User: The target is a KTSC domain-containing protein: MALDPIDSDALDGASYDPRTRTLTVSFESGGVYEYYEVDPELVELLERSQPHPWSVVGEDVRAHRFRRIG

The starting nanobody, numbered sequentially, is: QVQLQESGGGLVQPGGSLRLSCAASGFTLSDSAMSWVRQAPGEGREWVSSILGYRGSTWYADSVKGRFTIARDNVKNTLYLLMDSLKSDDTAVYYCAKPRPGSFSPPEYYWGQGTQVTVSS

Backbone model:
Amino acid sequence: MALDPIDSDALDGASYDPRTRTLTVSFESGGVYEYYEVDPELVELLERSQPHPWSVVGEDVRAHRFRRIG
Amino acid sequence: QVQLQESGGGLVQPGGSLRLSCAASGFTLSDSAMSWVRQAPGEGREWVSSILGYRGSTWYADSVKGRFTIARDNVKNTLYLLMDSLKSDDTAVYYCAKPRPGSFSPPEYYWGQGTQVTVSS
């Protein structure tokens, strides 16, 4: 499920699947990552933290198991 | 400057318990995301447990749920991993990790030197 449009210098976009609790993040610099077992409350924080969501949530997101997919 | 130093590893029998410590300096743990990551011989790194800055939420890998507990002591600025019911599969070097500020792609972390945990029958 795609999130609302991201207004961020760091992020190209993001999507979240609440069934699998997987957050997918695409960076402006390149790279697409899946972060696993992410609580929806953290995703809600991401959405309301614009225009700089990665400076707010990025450390917490990176404390999750992840895989690069692009 | 951020520094992380793990301790508390050792040799333990199956079913035993250990408490690992990660002494942190150069930042305050209370608002920081922190992780324990382990690496067994000949294997890649496996994320074991994390504690988030946001609400102090915790995460555990399925392989350790119910046996391991992550905690932090904000007065001592120290992260703990309490390990119970240890199995031979838990044998690994255990690292604490802190995400580097401002990192994007690839994700970058500060790592400690690691502490060895050996569970032998």
């Amino acid at each position: 499920m795609a999130l609302d449009p991201i207004d961020s210098d760091a992020l190209d976009g993001a999507s979240y699947d609440p069934r699998t609790r997987t957050l997918t993040v695409s960076f402006e610099s390149g790279g697409v990552y899946e972060y696993y077992e992410v609580d929806p409350e953290l995703v809600e924080l991401l959405e309301r933290s614009q225009p700089h969501p990665w400076s707010v949530v990025g450390e917490d997101v990176r404390a999750h198991r992840f895989r690069r997919i692009g | 400057q951020v520094q992380l130093q793990e301790s508390g590893g050792g040799l333990v029998q199956p079913g035993g318990s250990l408490r690992l410590s990660c002494a942190a300096s150069g930042f305050t743990l209370s608002d920081s995301a922190m992780s324990w990551v382990r690496q067994a011989p000949g294997e890649g790194r496996e994320w074991v447990s994390s504690i988030l800055g946001y609400r102090g939420s915790t995460w555990y890998a399925d392989s350790v749920k119910g046996r391991f507990t992550i905690a932090r002591d904000n007065v001592k600025n120290t992260l703990y991993l309490l390990m119970d019911s240890l199995k031979s599969d838990d044998t690994a070097v255990y690292y604490c990790a802190k995400p580097r500020p401002g990192s994007f792609s690839p994700p970058e972390y500060y790592w400690g030197q690691g502490t060895q945990v050996t569970v032998s029958s």

Model: All structures and effects described here are computed predictions, not measurements, and real binding may differ.

User: What happens with binder Pro107 to Met?

Model: This CDR3 proline rests against target Tyr33, Arg62 and Phe66. The mutant is expected to be a weaker binder. Methionine keeps only the aromatic contacts, and binder Ser103 loses its hydrogen bonds to the target, suggesting that the rigid proline helps shape the loop.

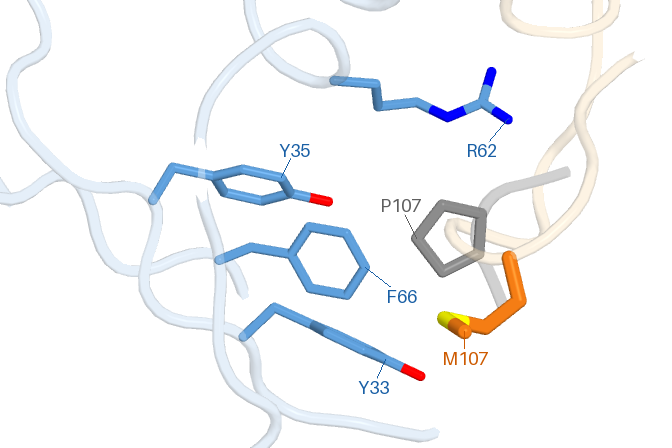
Pro107 to Met near target Tyr33, Arg62 and Phe66, with the old side chain gray, the new one orange and target residues blue. These views use one predicted model apiece and draw its polar contacts as dashes; some don't hold up in repeat predictions, and the text doesn't count them.

User: What about Tyr54 to Pro, Pro101 to Ala and Ser105 to Asn together?

Model: In CDR2, Tyr54 contacts target Glu41, Leu42 and Leu45, and its backbone bonds to Asp60. In CDR3, Pro101 grazes target Glu59, while Ser105 touches target Phe27 and hydrogen-bonds to Gly30 and Tyr33. Predicted binding is sharply reduced, with no reliable placement of the nanobody. Proline's lack of a backbone NH could matter, but no mutation is isolated.

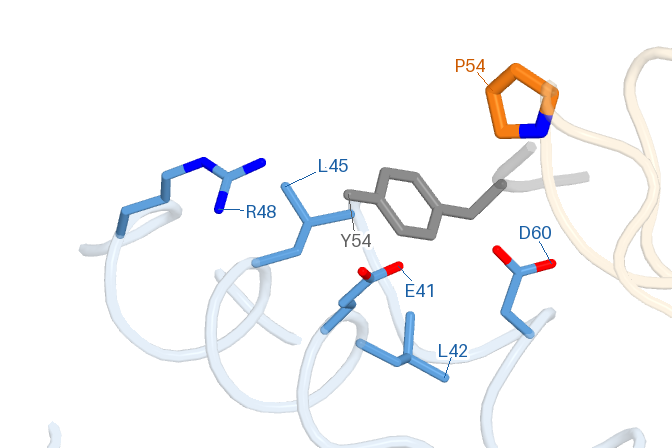
Tyr54 to Pro, overlaid on the earlier pose, near target Leu42, Leu45 and Asp60.

User: And Ala33 to Gly in CDR1?

Model: Ala33 sits against target Glu59 and Asp60. The mutation is predicted to destabilize the complex greatly. No dependable pose emerges; the methyl group may fill a small gap or restrain the backbone.

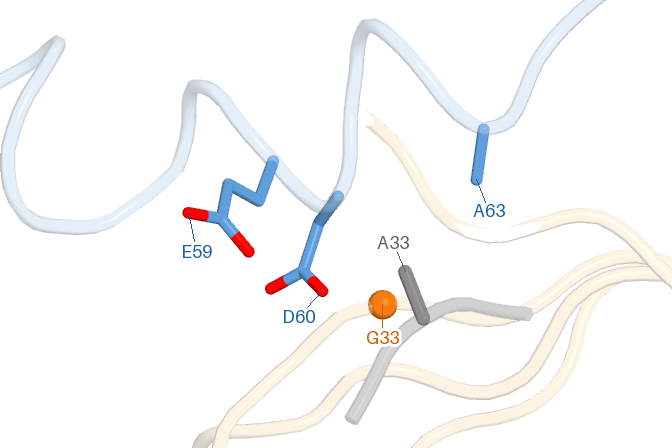
Ala33 to Gly beside target Glu59, Asp60 and Ala63.

User: How do Tyr54 to Trp, Ser105 to Gly and Tyr109 to Glu fare?

Model: Tyr54 meets the target's Leu42 and Leu45 patch, Ser105 its Phe27 and Tyr33, and CDR3's Tyr109 its Arg62 and Phe66. The combination is predicted to be strongly deleterious. Its contacts are uncertain, and any of the three mutations could be responsible.

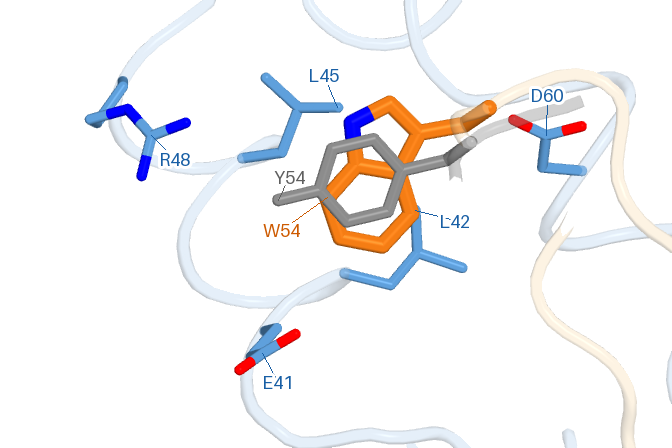
Tyr54 to Trp near target Leu42, Leu45 and Asp60.

User: What does Phe104 to Gly do?

Model: This CDR3 ring lies against target Ala10, Phe27 and Trp54. Predicted binding is improved, making this mutant the current lead. Glycine only brushes the target, but binder Ser103 gains a backbone hydrogen bond to target Arg62. Less bulk or more flexibility may let the loop settle better.

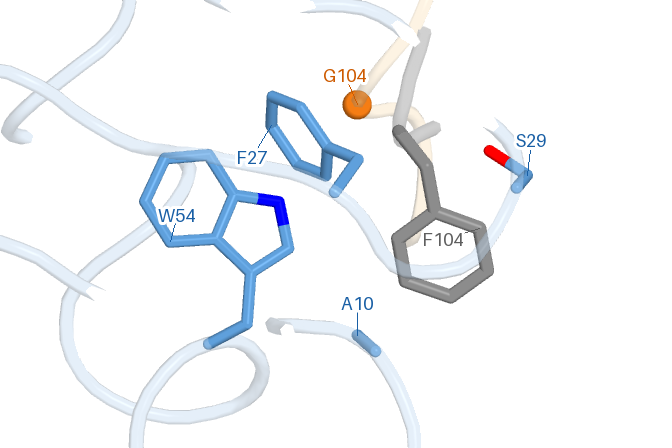
Phe104 to Gly beside target Ala10, Phe27 and Trp54.

User: And Tyr109 to Trp?

Model: Tyr109 leans on target Arg62 and hydrogen-bonds to its backbone. This mutant is expected to be a much weaker binder. It cannot be placed reliably, perhaps because tryptophan is larger and lacks tyrosine's hydroxyl.

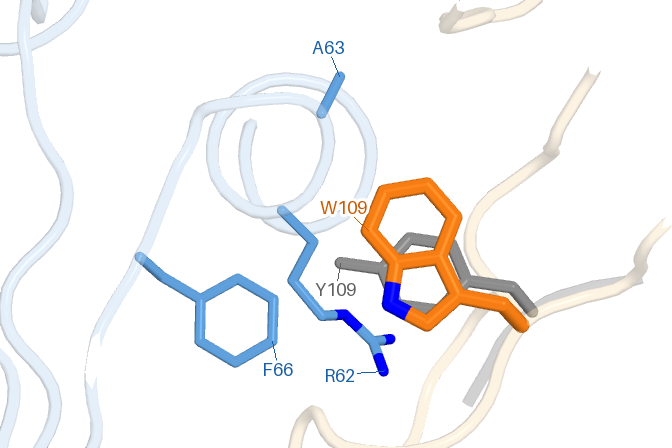
Tyr109 to Trp near target Arg62, Ala63 and Phe66.

User: What about Gly53 to Lys?

Model: This CDR2 glycine makes a backbone hydrogen bond to target Asp60. Lysine is predicted to stabilize the complex and joins the current lead. It keeps that bond and adds contact with target Glu59. The acidic surroundings may suit it, or replacing glycine may simply steady the loop.

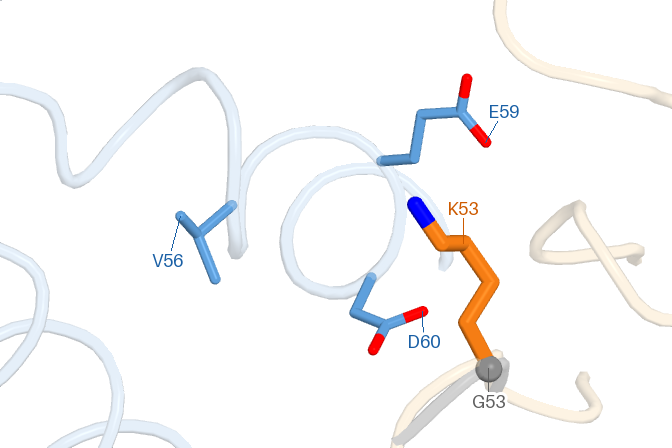
Gly53 to Lys beside target Val56, Glu59 and Asp60.

User: How does Tyr54 to His compare?

Model: Tyr54 still touches target Glu41, Leu42 and Leu45. Predicted binding is essentially unchanged, so tyrosine stays. Histidine retains only the Leu45 contact and the backbone bond to target Asp60, suggesting that the other contacts contribute little.

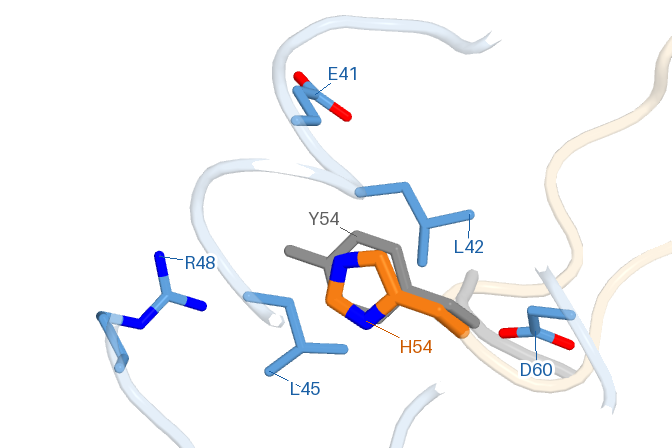
Tyr54 to His near target Glu41, Leu42, Leu45 and Asp60.

User: And Lys53 to Val?

Model: Lys53 contacts target Glu59 and bonds through its backbone to Asp60. The swap is predicted to be neutral, and lysine stays. Valine keeps only the Asp60 bond, while binder Ala33 and Gly102 gain backbone bonds to target Glu59 and Arg62, respectively. A positive charge therefore seems dispensable here.

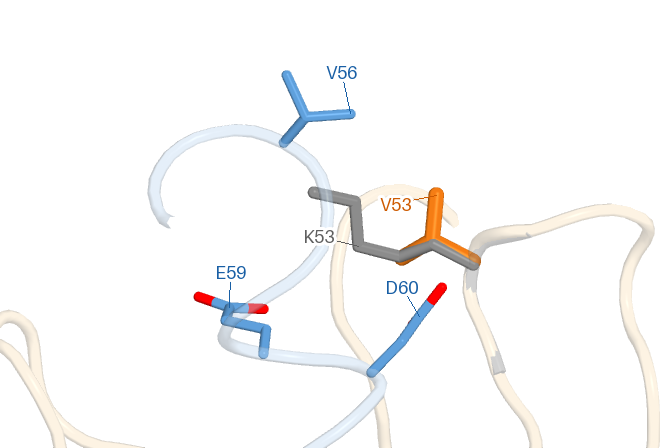
Lys53 to Val beside target Val56, Glu59 and Asp60.

User: What about Ser32 to Lys, Lys98 to Thr and Ser103 to Arg?

Model: CDR1's Ser32 hydrogen-bonds to target Glu59, which CDR3's Lys98 skims, and Ser103's backbone bonds to target Trp54. Predicted binding is greatly reduced. Yet Lys32 and Arg103 form salt bridges with target Glu59 and Asp9, while Thr98 has no lasting contact. These contacts do not explain the decline, and show that added salt bridges guarantee nothing.

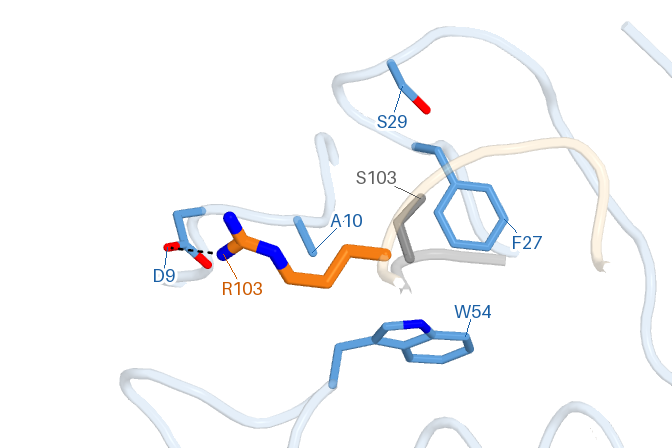
Ser103 to Arg near target Asp9, Ala10 and Trp54.

User: What does Pro99 to Gln do?

Model: Pro99, in CDR3, rests on target Glu59. Glutamine is predicted to be highly deleterious. It hydrogen-bonds to target Glu59 and Arg62, but binder Trp47 loses contact with target Phe66, and binder Trp59 and Arg100 lose bonds to target Glu37 and Arg62. Local gains may come at the cost of shifting the wider interface.

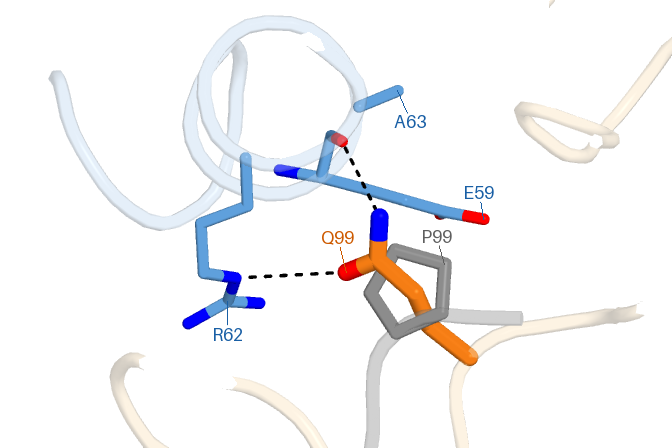
Pro99 to Gln beside target Glu59, Arg62 and Ala63.

User: And Pro107 to Ile?

Model: In the current lead, Pro107 touches target Tyr33 and Phe66. The mutation is predicted to destabilize the complex. Isoleucine preserves both contacts, but binder Ser103 and Ser105 lose bonds to target Trp54 and Gly30 as Pro106 gains contacts. As with methionine, a hydrophobic replacement seems unable to preserve the loop's shape.

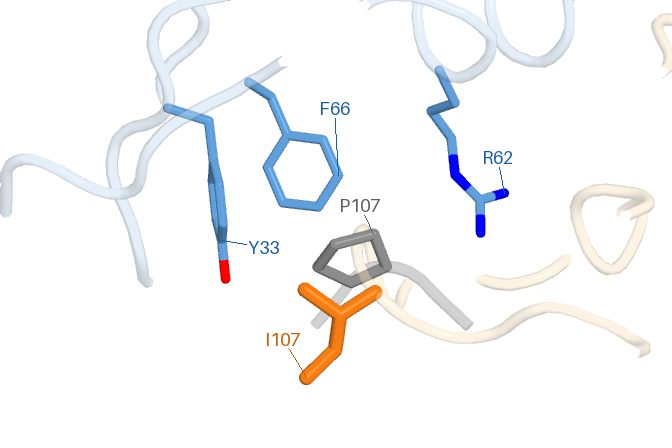
Pro107 to Ile near target Tyr33, Arg62 and Phe66.

User: How about Leu52 to Ser?

Model: This CDR2 leucine nestles against target Asp60 and His64. A far weaker binder is expected. No clear pose forms, possibly because small, polar serine leaves the space unfilled.

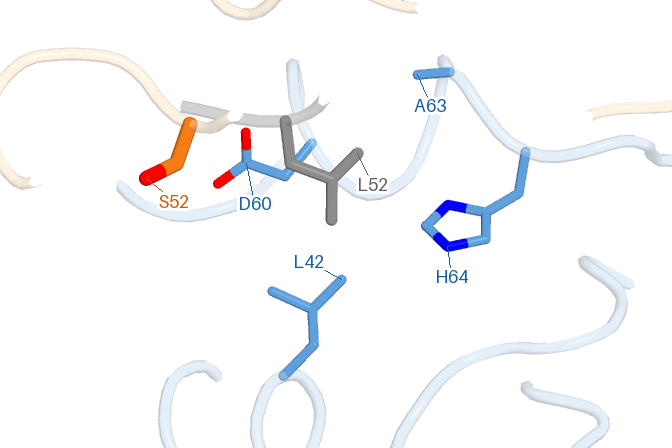
Leu52 to Ser beside target Leu42, Asp60 and His64.

User: And Leu52 to Arg?

Model: This replaces the same contacts with target Asp60 and His64. Predicted binding is again greatly reduced, and the pose is uncertain. Despite the nearby aspartate, a long, charged side chain may fit this partly hydrophobic site poorly.

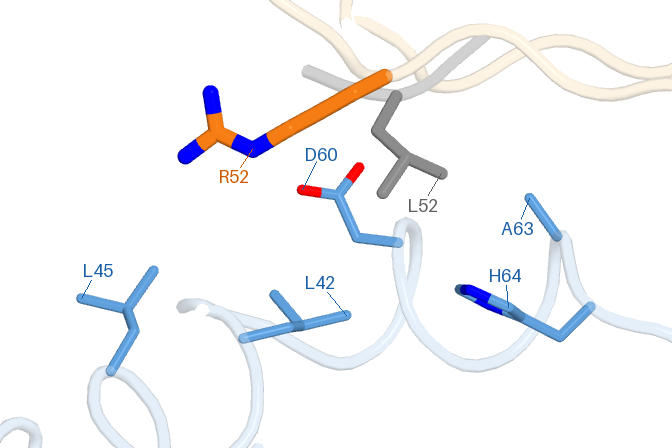
Leu52 to Arg, overlaid on the earlier pose, near target Leu42, Asp60 and His64.

User: What about Ser32 to Lys, Leu52 to Tyr and Ser103 to Asp?

Model: Ser32 bonds to target Glu59, Leu52 meets target Asp60 and His64, and Ser103's backbone bonds to target Trp54. The mutant is expected to be a stronger binder and becomes the current lead.

Tyr52 lies against target Leu42 and Asp60 and hydrogen-bonds to His64. Asp103 keeps the backbone bond and adds one to target Ser29, while Lys32 hardly reaches Glu59. Framework Trp47 and Trp59 gain contact with target His64, though binder Ser50 and Tyr54 lose some packing. Tyrosine's ring and hydroxyl plausibly suit this mixed site, but the credit belongs to the three mutations jointly.

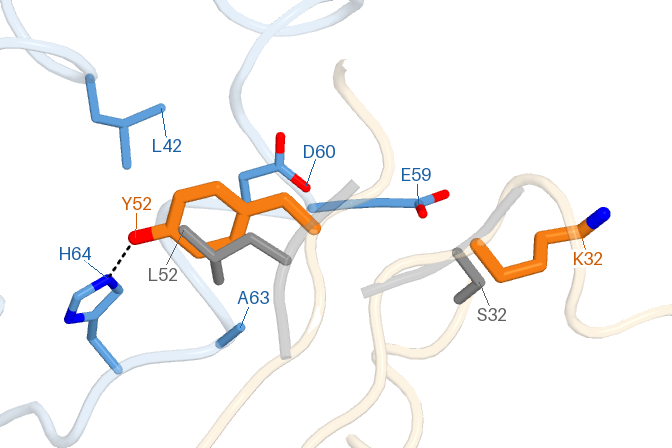
Leu52 to Tyr and Ser32 to Lys near target Leu42, Glu59, Asp60 and His64.

User: What does Pro106 to Trp do?

Model: Pro106, in CDR3, has only glancing contact with target Tyr33. The mutation is predicted to be deleterious. Tryptophan adds little contact, and binder Ser105 trades its bonds to target Gly30 and Tyr33 for one to Ser29, which binder Asp103 releases. The loop probably rearranges unfavorably.

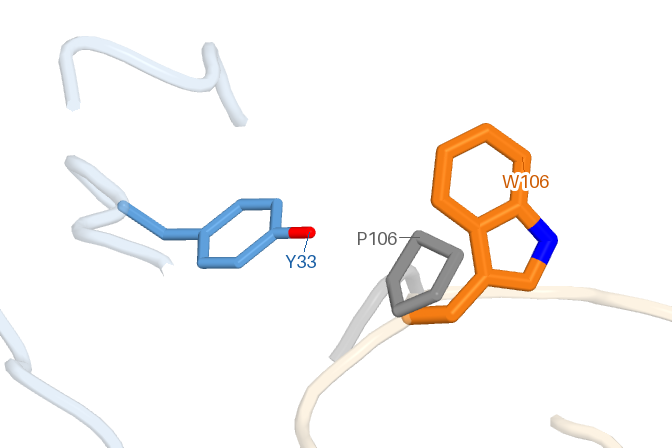
Pro106 to Trp beside target Tyr33.

User: And Lys53 to Trp, Asp103 to Val and Gly104 to Tyr?

Model: Lys53 bonds to target Asp60, Asp103 to target Ser29 and Trp54, and Gly104 skims target Phe27, Tyr33, Tyr35 and Arg62. Together, the mutations are predicted to destabilize the complex severely. No trustworthy pose remains; crowding or loss of the Ser29 bond could contribute.

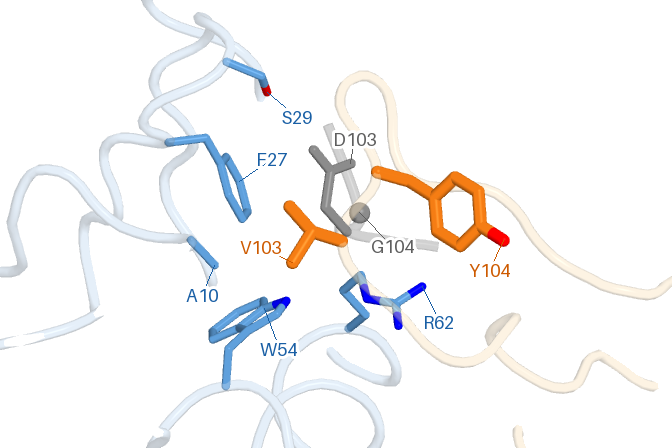
Asp103 to Val and Gly104 to Tyr near target Phe27, Ser29 and Trp54.

User: How about Tyr52 to Arg?

Model: Tyr52 spans target Leu42, Asp60 and His64. Predicted binding is drastically reduced, without a well-defined complex. This echoes the earlier arginine mutant and suggests a preference for uncharged bulk.

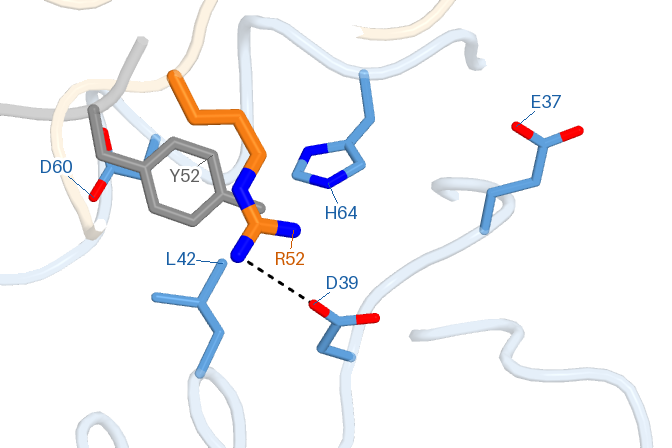
Tyr52 to Arg beside target Leu42, Asp60 and His64.

User: And Glu108 to Gln?

Model: This CDR3 glutamate bonds through its backbone to target Arg62. The mutation is predicted to be neutral and is not kept. Glutamine touches Arg62 only lightly, so neither that bond nor the charge appears decisive.

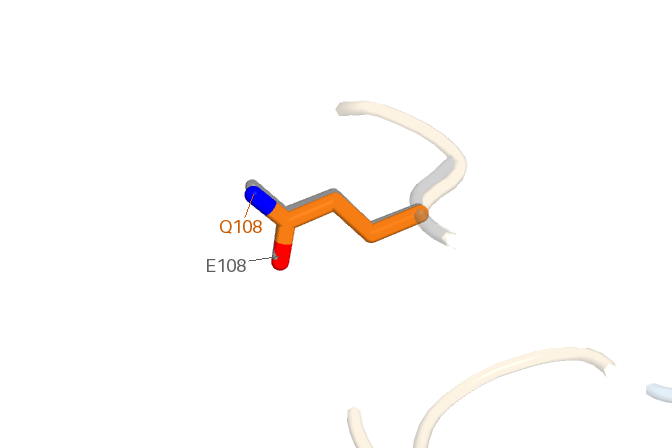
Glu108 to Gln, with no target residue close enough to show.

User: Which design comes out best overall?

Model: The current lead, carrying Ser32 to Lys, Leu52 to Tyr, Gly53 to Lys, Ser103 to Asp and Phe104 to Gly, is expected to be a much stronger binder than the start, with a confidently predicted interface.

Its sequence is: QVQLQESGGGLVQPGGSLRLSCAASGFTLSDKAMSWVRQAPGEGREWVSSIYKYRGSTWYADSVKGRFTIARDNVKNTLYLLMDSLKSDDTAVYYCAKPRPGDGSPPEYYWGQGTQVTVSS

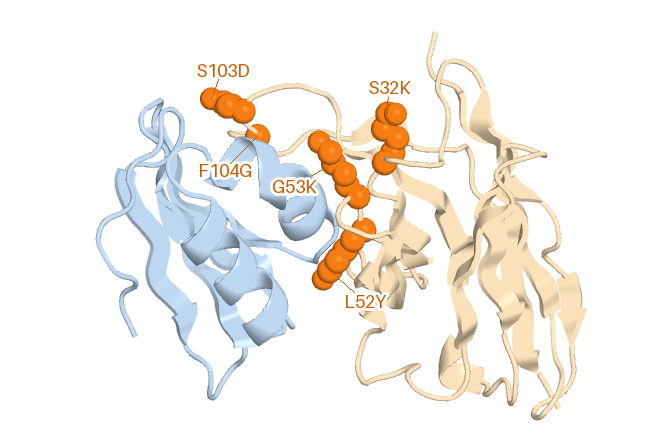
The final complex, with the target pale blue, the binder pale orange and the mutated side chains as orange spheres.

User: What does this target want from a binder?

Model: The predictions favor a hydrogen-bond network along target Glu59 to His64, much of it from the backbones of binder Ala33, Lys53, Tyr54 and Arg100. Around it, binder Ser105, Pro107 and Tyr109 cover target Phe27, Tyr33 and Phe66, while framework Trp47 and Trp59 meet target His64.

On the binder, they favor a large, uncharged residue at 52, lysine or valine at 53, tyrosine or histidine at 54, alanine at 33, glycine over phenylalanine at 104 and tyrosine at 109. Lys32, Tyr52 and Asp103 are supported only as a set.

They disfavor serine or arginine at 52, tryptophan at 109 and the tested replacements of prolines 99, 106 and 107. Preserving the shape of CDR3 appears to matter more than adding individual contacts.